Q: The target is an anti-anti-sigma factor from Actinomadura.

Target sequence: MQHAWDQPPAIVRVAGDFDVYTAPGVRQELLAAMGWQGEKGPRHVIVDLDDADHVDAPGLGVLMGAHYRLLERGGGVLLVSTHERHRRLHRLTGIAEPVPPVTKGIPLYDSVEQALTAARQDRPT

Starting minibinder: SDFSDEDYKDVFEDILLFLKHLAKSGNPEVRKRVKIFIKMLRKSFGKFKDKTEKISDLLEAILDLN

A model of the two together, with the target as the first chain:
Amino acid sequence: MQHAWDQPPAIVRVAGDFDVYTAPGVRQELLAAMGWQGEKGPRHVIVDLDDADHVDAPGLGVLMGAHYRLLERGGGVLLVSTHERHRRLHRLTGIAEPVPPVTKGIPLYDSVEQALTAARQDRPT
Amino acid sequence: SDFSDEDYKDVFEDILLFLKHLAKSGNPEVRKRVKIFIKMLRKSFGKFKDKTEKISDLLEAILDLN
Repeated sequence: MQHAWDQPPAIVRVAGDFDVYTAPGVRQELLAAMGWQGEKGPRHVIVDLDDADHVDAPGLGVLMGAHYRLLERGGGVLLVSTHERHRRLHRLTGIAEPVPPVTKGIPLYDSVEQALTAARQDRPT
Repeated sequence: SDFSDEDYKDVFEDILLFLKHLAKSGNPEVRKRVKIFIKMLRKSFGKFKDKTEKISDLLEAILDLN
């Protein structure tokens, strides 16, 4: 029987803009990946932004909503991008920083492989 | 594809919950980031003011958060 903390992270790829027009669809995809509607699911969701273009405030809201839900499982959202536009967004918006009572922010990695490694090492106590 | 008003309301509620949480911080730097997020949201959702009255109402609630 597979334990919840042993499940691999889900990977959700965002292509094109992640904005007010696309946010509801990406939100639905994130909830499905988490098993939100009563199913057990992974503790971590990797959101791969490498093929994404613009990410604005509705996109950030969706990411933070998913992150807060996964924090209740002892996990969280992990972002992936090699693009400076996403690194700059990550620095300027403060989503990387824990904000009490939130215990950890959303980290950004250069590759899905790095994010998978980080998720496997992030075990609940 | 077009999303319903209810779909956009769900996105707004995630954003509003996040902003309400941050606004309760005693940390001035966190409160400054809330103001930045509110400005970004107002800009982003202003384009949809004509499409959904509920999104406009939620934007006004967010702007009154601080």

A: Every structure and binding outcome here is a computed prediction, with no experiment behind it.

Q: Would you estimate that D7M+D14L+V30W in the binder improves, impairs or maintains binding?

A: It likely impairs it severely. The binder's Asp14 forms salt bridges with target Arg27 and Arg69, which leucine cannot do, while its Asp7 and Val30 have little contact to lose. The lost charge is a plausible cause, but the mutant has no reliable bound structure to inspect.

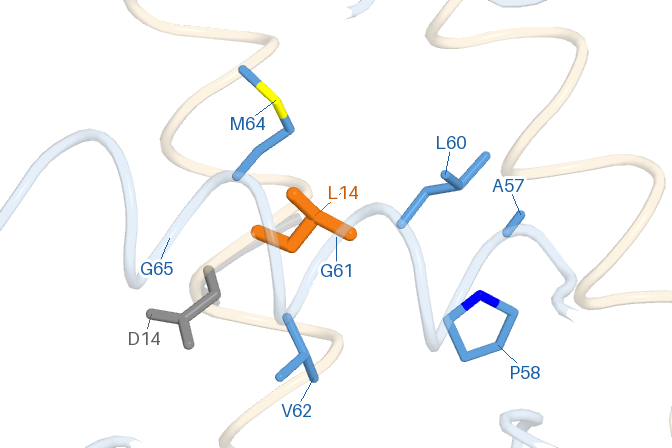
D14L overlaid on the earlier pose near target Gly61, Val62 and Gly65, with the old side chain gray, the new one orange and target residues blue. Only one of the repeated predictions is pictured each time, with dashes for its possible hydrogen bonds; only those that persist from model to model count as bonds in the text.

Q: Is F3Y+I15V likely to make the binder stickier?

A: Yes, it is predicted to be much stickier, and becomes the working design. The binder's Tyr3 lies against target Pro24 and Gly25, as phenylalanine did, and its Val15 keeps isoleucine's contact with target Pro58. These unchanged partners explain neither the gain nor which mutation supplies it.

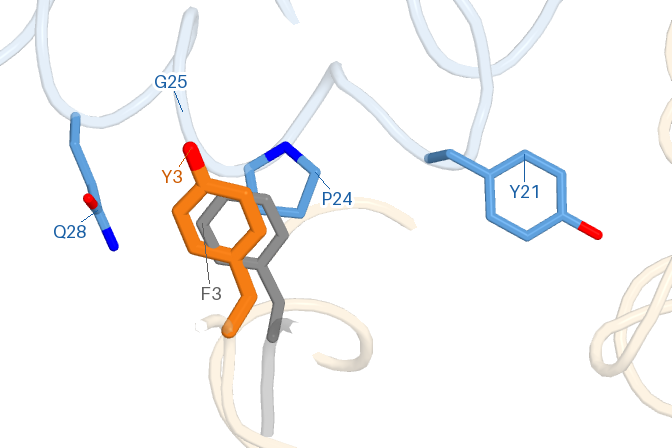
F3Y beside target Tyr21, Pro24 and Gly25.

Q: Tighter or looser binding after Y8H+D14N+F18R?

A: Far looser in the prediction, with no trustworthy pose. In the binder's first helix, Tyr8 meets target Pro24, Asp14 pairs with the target arginines, and Phe18 covers target Met64 and Tyr68. Removing an acid and adding a positive charge probably suits this arginine-flanked, nonpolar surface poorly.

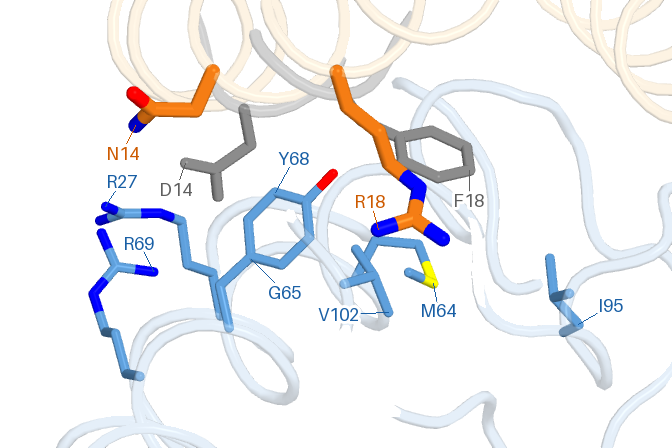
F18R and D14N overlaid on the earlier pose near target Arg27, Met64, Tyr68 and Arg69.

Q: Does the Y3W+Y8W+D14I mutant hold on more tightly?

A: Seemingly not; its predicted grip loosens drastically, leaving its placement uncertain. Bulkier rings replace the binder tyrosines around target Pro24, and isoleucine cannot form salt bridges. Each mutant lacking binder Asp14 has lost a reliable pose, which implicates that acid without isolating it.

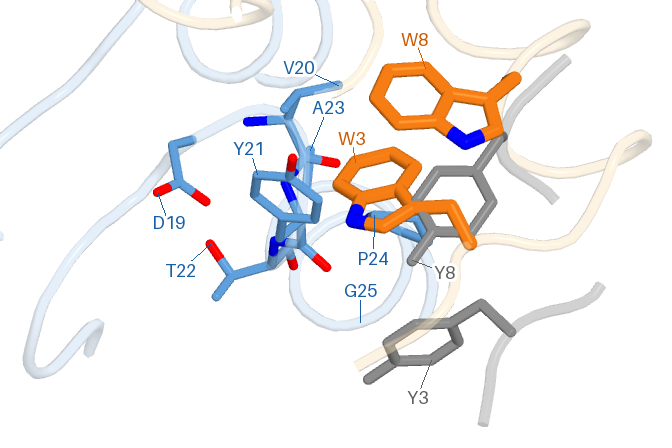
Y3W and Y8W overlaid on the earlier pose near target Val20, Tyr21 and Pro24.

Q: Should D10F+F18Y improve, impair or maintain binding?

A: It likely impairs it. The binder's Phe10 still touches target Arg27 but gives up aspartate's salt bridge. Its Tyr18 keeps target Met64 and trades Tyr68 for a hydrogen bond to the Gly94 backbone. The lost charge pair may outweigh that new bond.

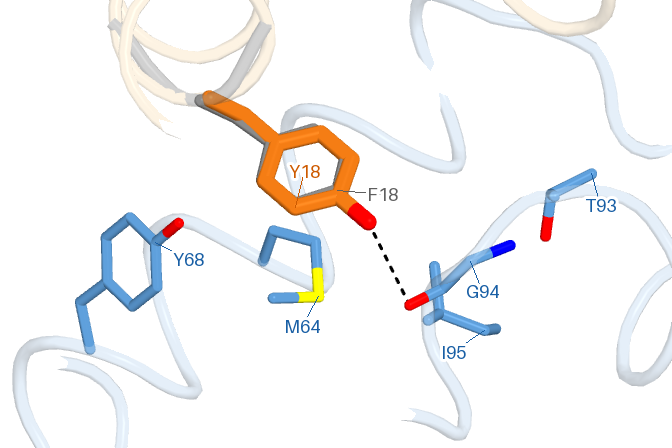
F18Y among target Met64, Tyr68 and Gly94.

Q: Would Y8L+F12L+R33T make the binder stickier?

A: No, it is predicted to be much less sticky. The binder's Leu8 only grazes target Pro24, and its Leu12 loses Phe12's contact with target Val20. In the second helix, Arg33 reaches target Thr93, Gly94 and Glu97 and hydrogen-bonds to the Gly94 backbone, whereas threonine just brushes Leu92 and Thr93. The smaller side chains seem to fall short.

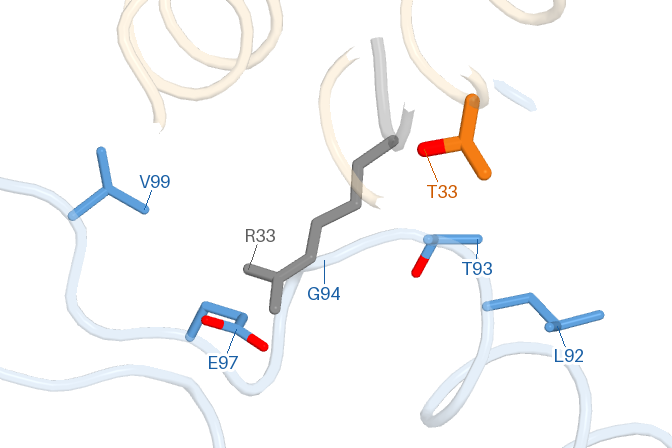
R33T near target Leu92, Thr93, Gly94 and Glu97.

Q: Is binding tighter or looser with Y8M+D10E+F37M?

A: Much looser, as modelled. The binder's Met8 keeps target Pro24 and adds Val20, and its Glu10 preserves the salt bridge to target Arg27. Its Met37, however, only skims target Leu60 and Thr93, where phenylalanine rested. These changes hardly explain so large a drop.

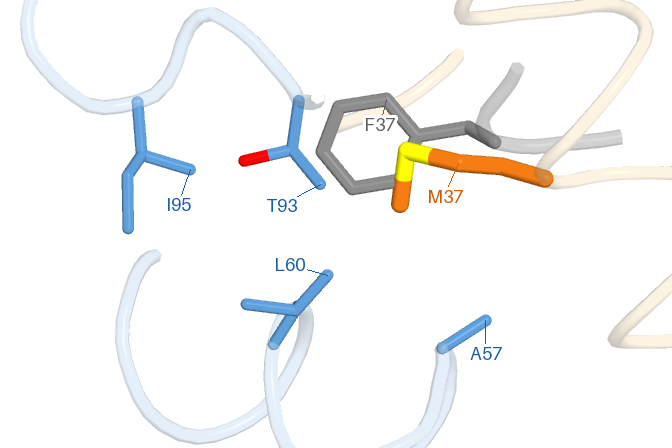
F37M near target Ala57, Leu60 and Thr93.

Q: Does R33F+M40G give a firmer hold?

A: Seemingly not; the computed grip loosens. The binder's Phe33 retains only target Thr93 from arginine's partners. Its Met40 lies against target Asp56, Ala57, Leu60 and Leu89, and glycine gives up all of that. Glycine may also destabilize the helix.

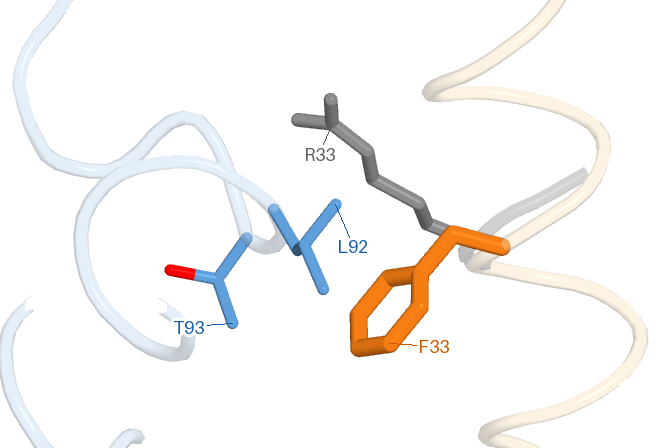
R33F near target Leu92 and Thr93, with the old binder overlaid on the new pose.

Q: What is your estimate for D7K+R33F+M40G: improved, impaired or maintained binding?

A: Likely greatly impaired relative to the working design. The losses at binder positions 33 and 40 recur. Lys7 meets target Pro24 and Gln28 more fully than aspartate did, yet adding it deepens the drop. Its positive charge may be unwelcome near target Arg27.

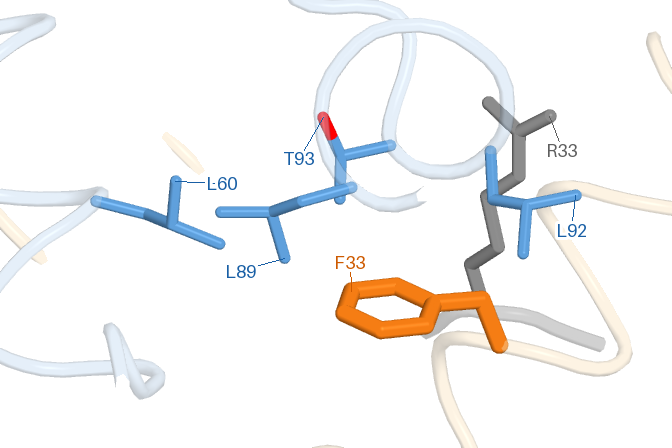
R33F near target Leu60, Leu89, Leu92 and Thr93, with the old binder overlaid on the new pose.

Q: Is the binder likely to be stickier with I36M+F37Y?

A: No, it is expected to be less sticky. The binder's Tyr37 keeps target Leu60 and Thr93 and adds a hydrogen bond to the Thr93 backbone. But its Met36 has less contact with target Leu92 than isoleucine had, and its Met40 leaves target Ala57 and Leu60. The bond apparently cannot repay the lost packing.

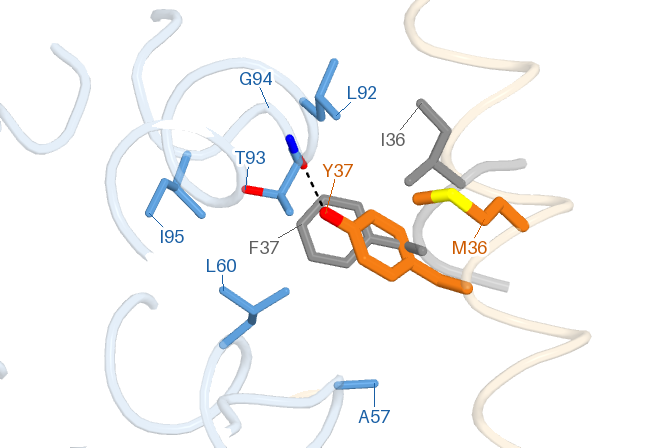
F37Y and I36M near target Leu60, Leu92 and Thr93.

Q: Tighter or looser after F18Y+V30Y+R33F?

A: Tighter by prediction, so this becomes the working design. The binder's Tyr18 keeps target Met64, adds Ile95 and hydrogen-bonds to the backbone from Thr93 to Ile95. Its Tyr30 extends valine's contact with target Val99 to Glu97, and its Phe33 lies along that same loop, though without arginine's hydrogen bond. F18Y and R33F both appeared in losing mutants, so their value may depend on the accompanying mutations.

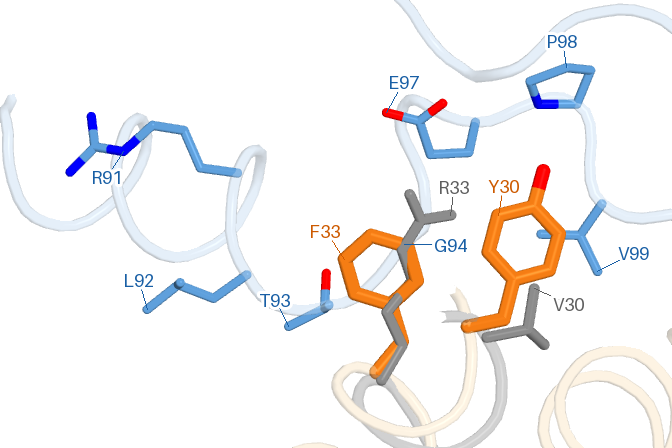
R33F and V30Y along target Leu92, Thr93, Gly94, Glu97 and Val99.

Q: Does the Y30M+F33M+K47R mutant grip more tightly?

A: Seemingly not; its modelled hold weakens sharply. The binder's Met30 shifts from target Glu97 and Val99 to Leu92, Thr93 and Gly94, while its Met33 leaves that loop. Its Arg47 also drops lysine's contacts with target Val20 and Tyr21. Flexible methionines may cover the loop less well than flat rings.

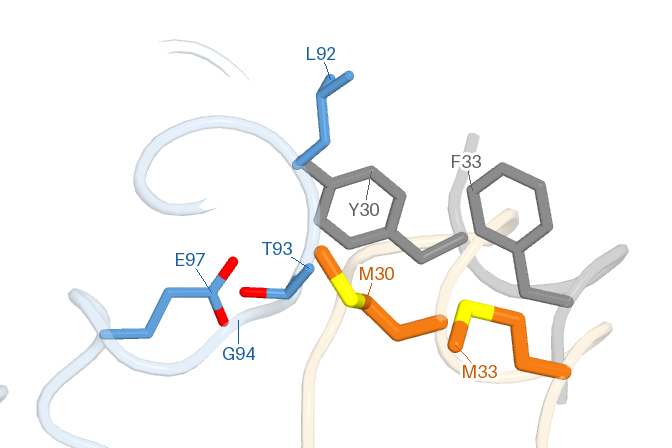
Y30M and F33M near target Leu92, Thr93, Gly94 and Glu97, with the old binder overlaid on the new pose.

Q: Would Y3W+D10S+F12H improve, impair or maintain binding?

A: It likely impairs it badly. The binder's Trp3 keeps tyrosine's contacts and adds a hydrogen bond to the backbone of target Tyr21, and position 12 has no stable contact either way. The likelier costs are Ser10 lacking the salt bridge to target Arg27, and binder Tyr18 losing its bonds to target Gly94 and Ile95.

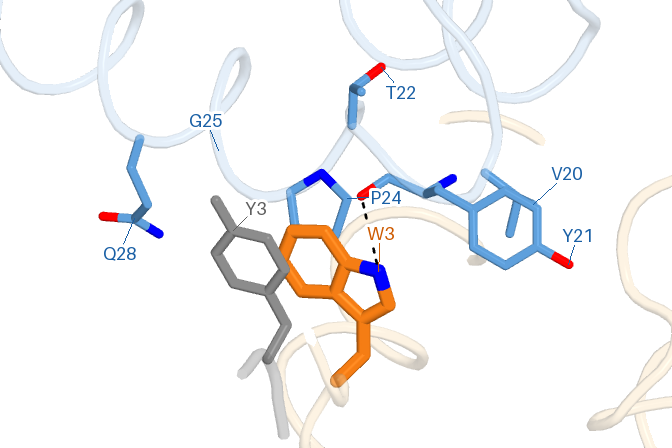
Y3W beside target Tyr21, Pro24 and Gly25.

Q: Should Y8I+Y30H+F48A make it stickier?

A: No, the prediction is less sticky. The binder's Ile8 loses target Val20 and scarcely reaches Pro24, and its His30 keeps target Val99 but not Glu97. In the third helix, Ala48 still meets target Val20. Shrinking these aromatic side chains probably buries less surface.

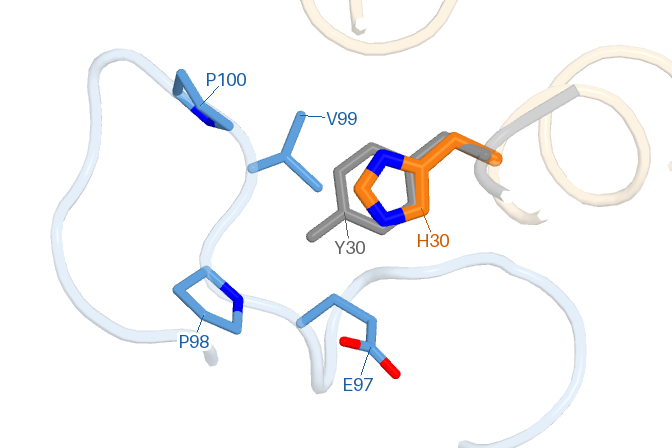
Y30H near target Glu97 and Val99.

Q: Tighter or looser with D7E+L17V+F37V?

A: Tighter, as computed, and this is now the working design. The binder's Glu7 stays at the fringe of target Pro24 and Gln28, and its Val17 keeps target Tyr68. Its Val37 gives up target Leu60 and only grazes Ala57. Meanwhile binder Tyr18 gains target Leu60 and Gly61 while losing its bonds to Gly94 and Ile95. The smaller valine may let that tyrosine settle against the target helix, though no mutation is isolated.

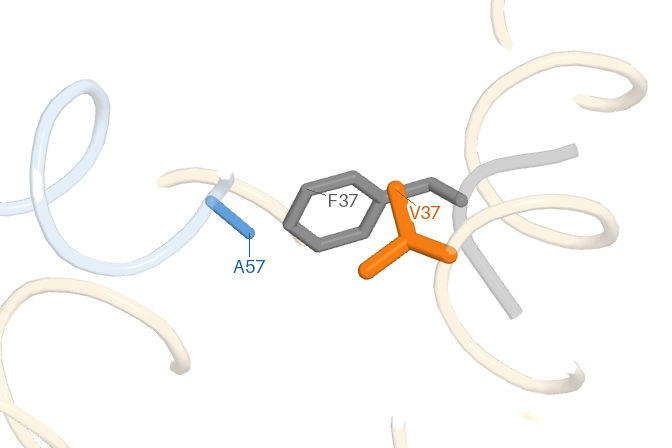
F37V near target Ala57, with the old binder overlaid on the new pose.

Q: Does H21N+F48L+T52P hold the target more tightly?

A: Seemingly not; the predicted grip loosens. The binder's Asn21 keeps the hydrogen bond to target Tyr68 but lacks histidine's packing against it, and its Leu48 keeps target Val20 but loses Tyr21. Binder position 52 has no lasting contact, although proline could distort the third helix.

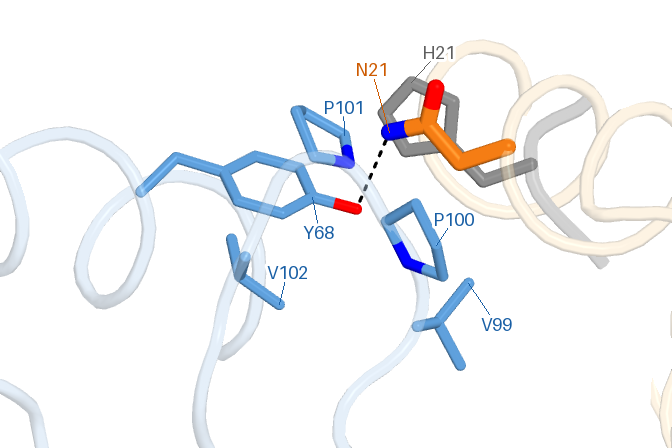
H21N near target Tyr68 and Pro101.

Q: Do you expect Y8Q+Y18M+F33L to improve, impair or maintain binding?

A: It likely impairs it heavily. The binder's Gln8 abandons target Val20 and Pro24. Its Met18 still covers target Leu60, Gly61 and Met64, but has no hydroxyl for the Thr93 backbone. Its Leu33 retains target Thr93, so the missing tyrosines are the stronger suspects.

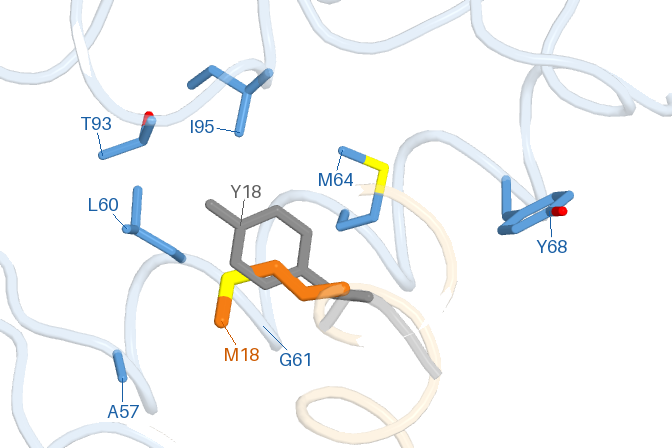
Y18M among target Leu60, Gly61, Met64 and Thr93.

Q: Is D10F+V15S+H21N likely to be stickier?

A: No, it is modelled as far less sticky. The binder's Phe10 forfeits the salt bridge to target Arg27, and its polar Ser15 hardly reaches target Pro58, where valine sat. Its Asn21 loses the hydrogen bond to target Tyr68 and most contact with Pro101. Each loss could contribute.

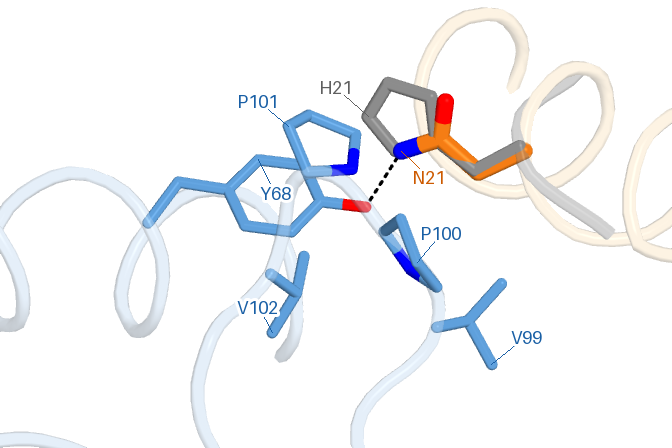
H21N beside target Tyr68, Val99, Pro100 and Pro101.

Q: Which design comes out best overall?

A: The one carrying F3Y+D7E+I15V+L17V+F18Y+V30Y+R33F+F37V. It has a confidently modelled interface and is predicted to bind far better than the start.

Its sequence: SDYSDEEYKDVFEDVLVYLKHLAKSGNPEYRKFVKIVIKMLRKSFGKFKDKTEKISDLLEAILDLN

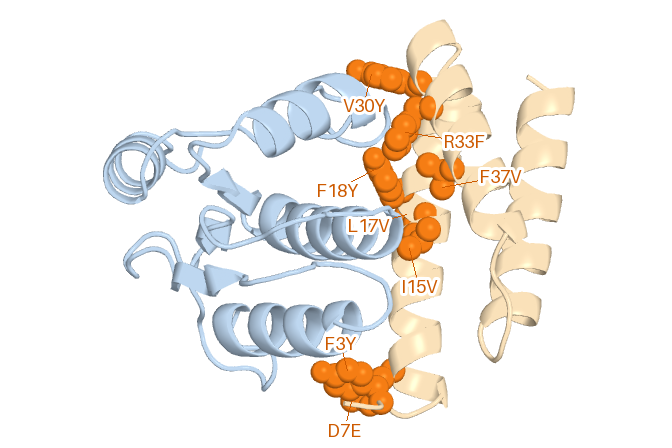
The final complex, with the target pale blue, the binder pale orange and side chains that differ from the start as orange spheres.

Q: What does this target want from a binder?

A: The predictions favor aspartates at binder positions 10 and 14, facing target Arg27, beside a largely nonpolar surface. The binder's aromatic Tyr3, Tyr8, Phe12 and Phe48 cover the target from Val20 to Gly25, and its compact Val11 and Val15 sit against target Pro58. Its Tyr18 offers a ring to target Leu60 and Met64 and a hydroxyl to the Thr93 backbone. Its Val17 and His21 meet target Tyr68, while rings at 30 and 33 cover the target from Thr93 to Val99. In that setting, a small valine suffices at 37.

They disfavor removing either aspartate, replacing Tyr8 or His21, giving up the rings at 18, 30 and 33, and putting glycine or proline into the helices. Nor does an extra hydrogen bond guarantee a gain. Because the mutations come in groups, these preferences for single positions remain inferences.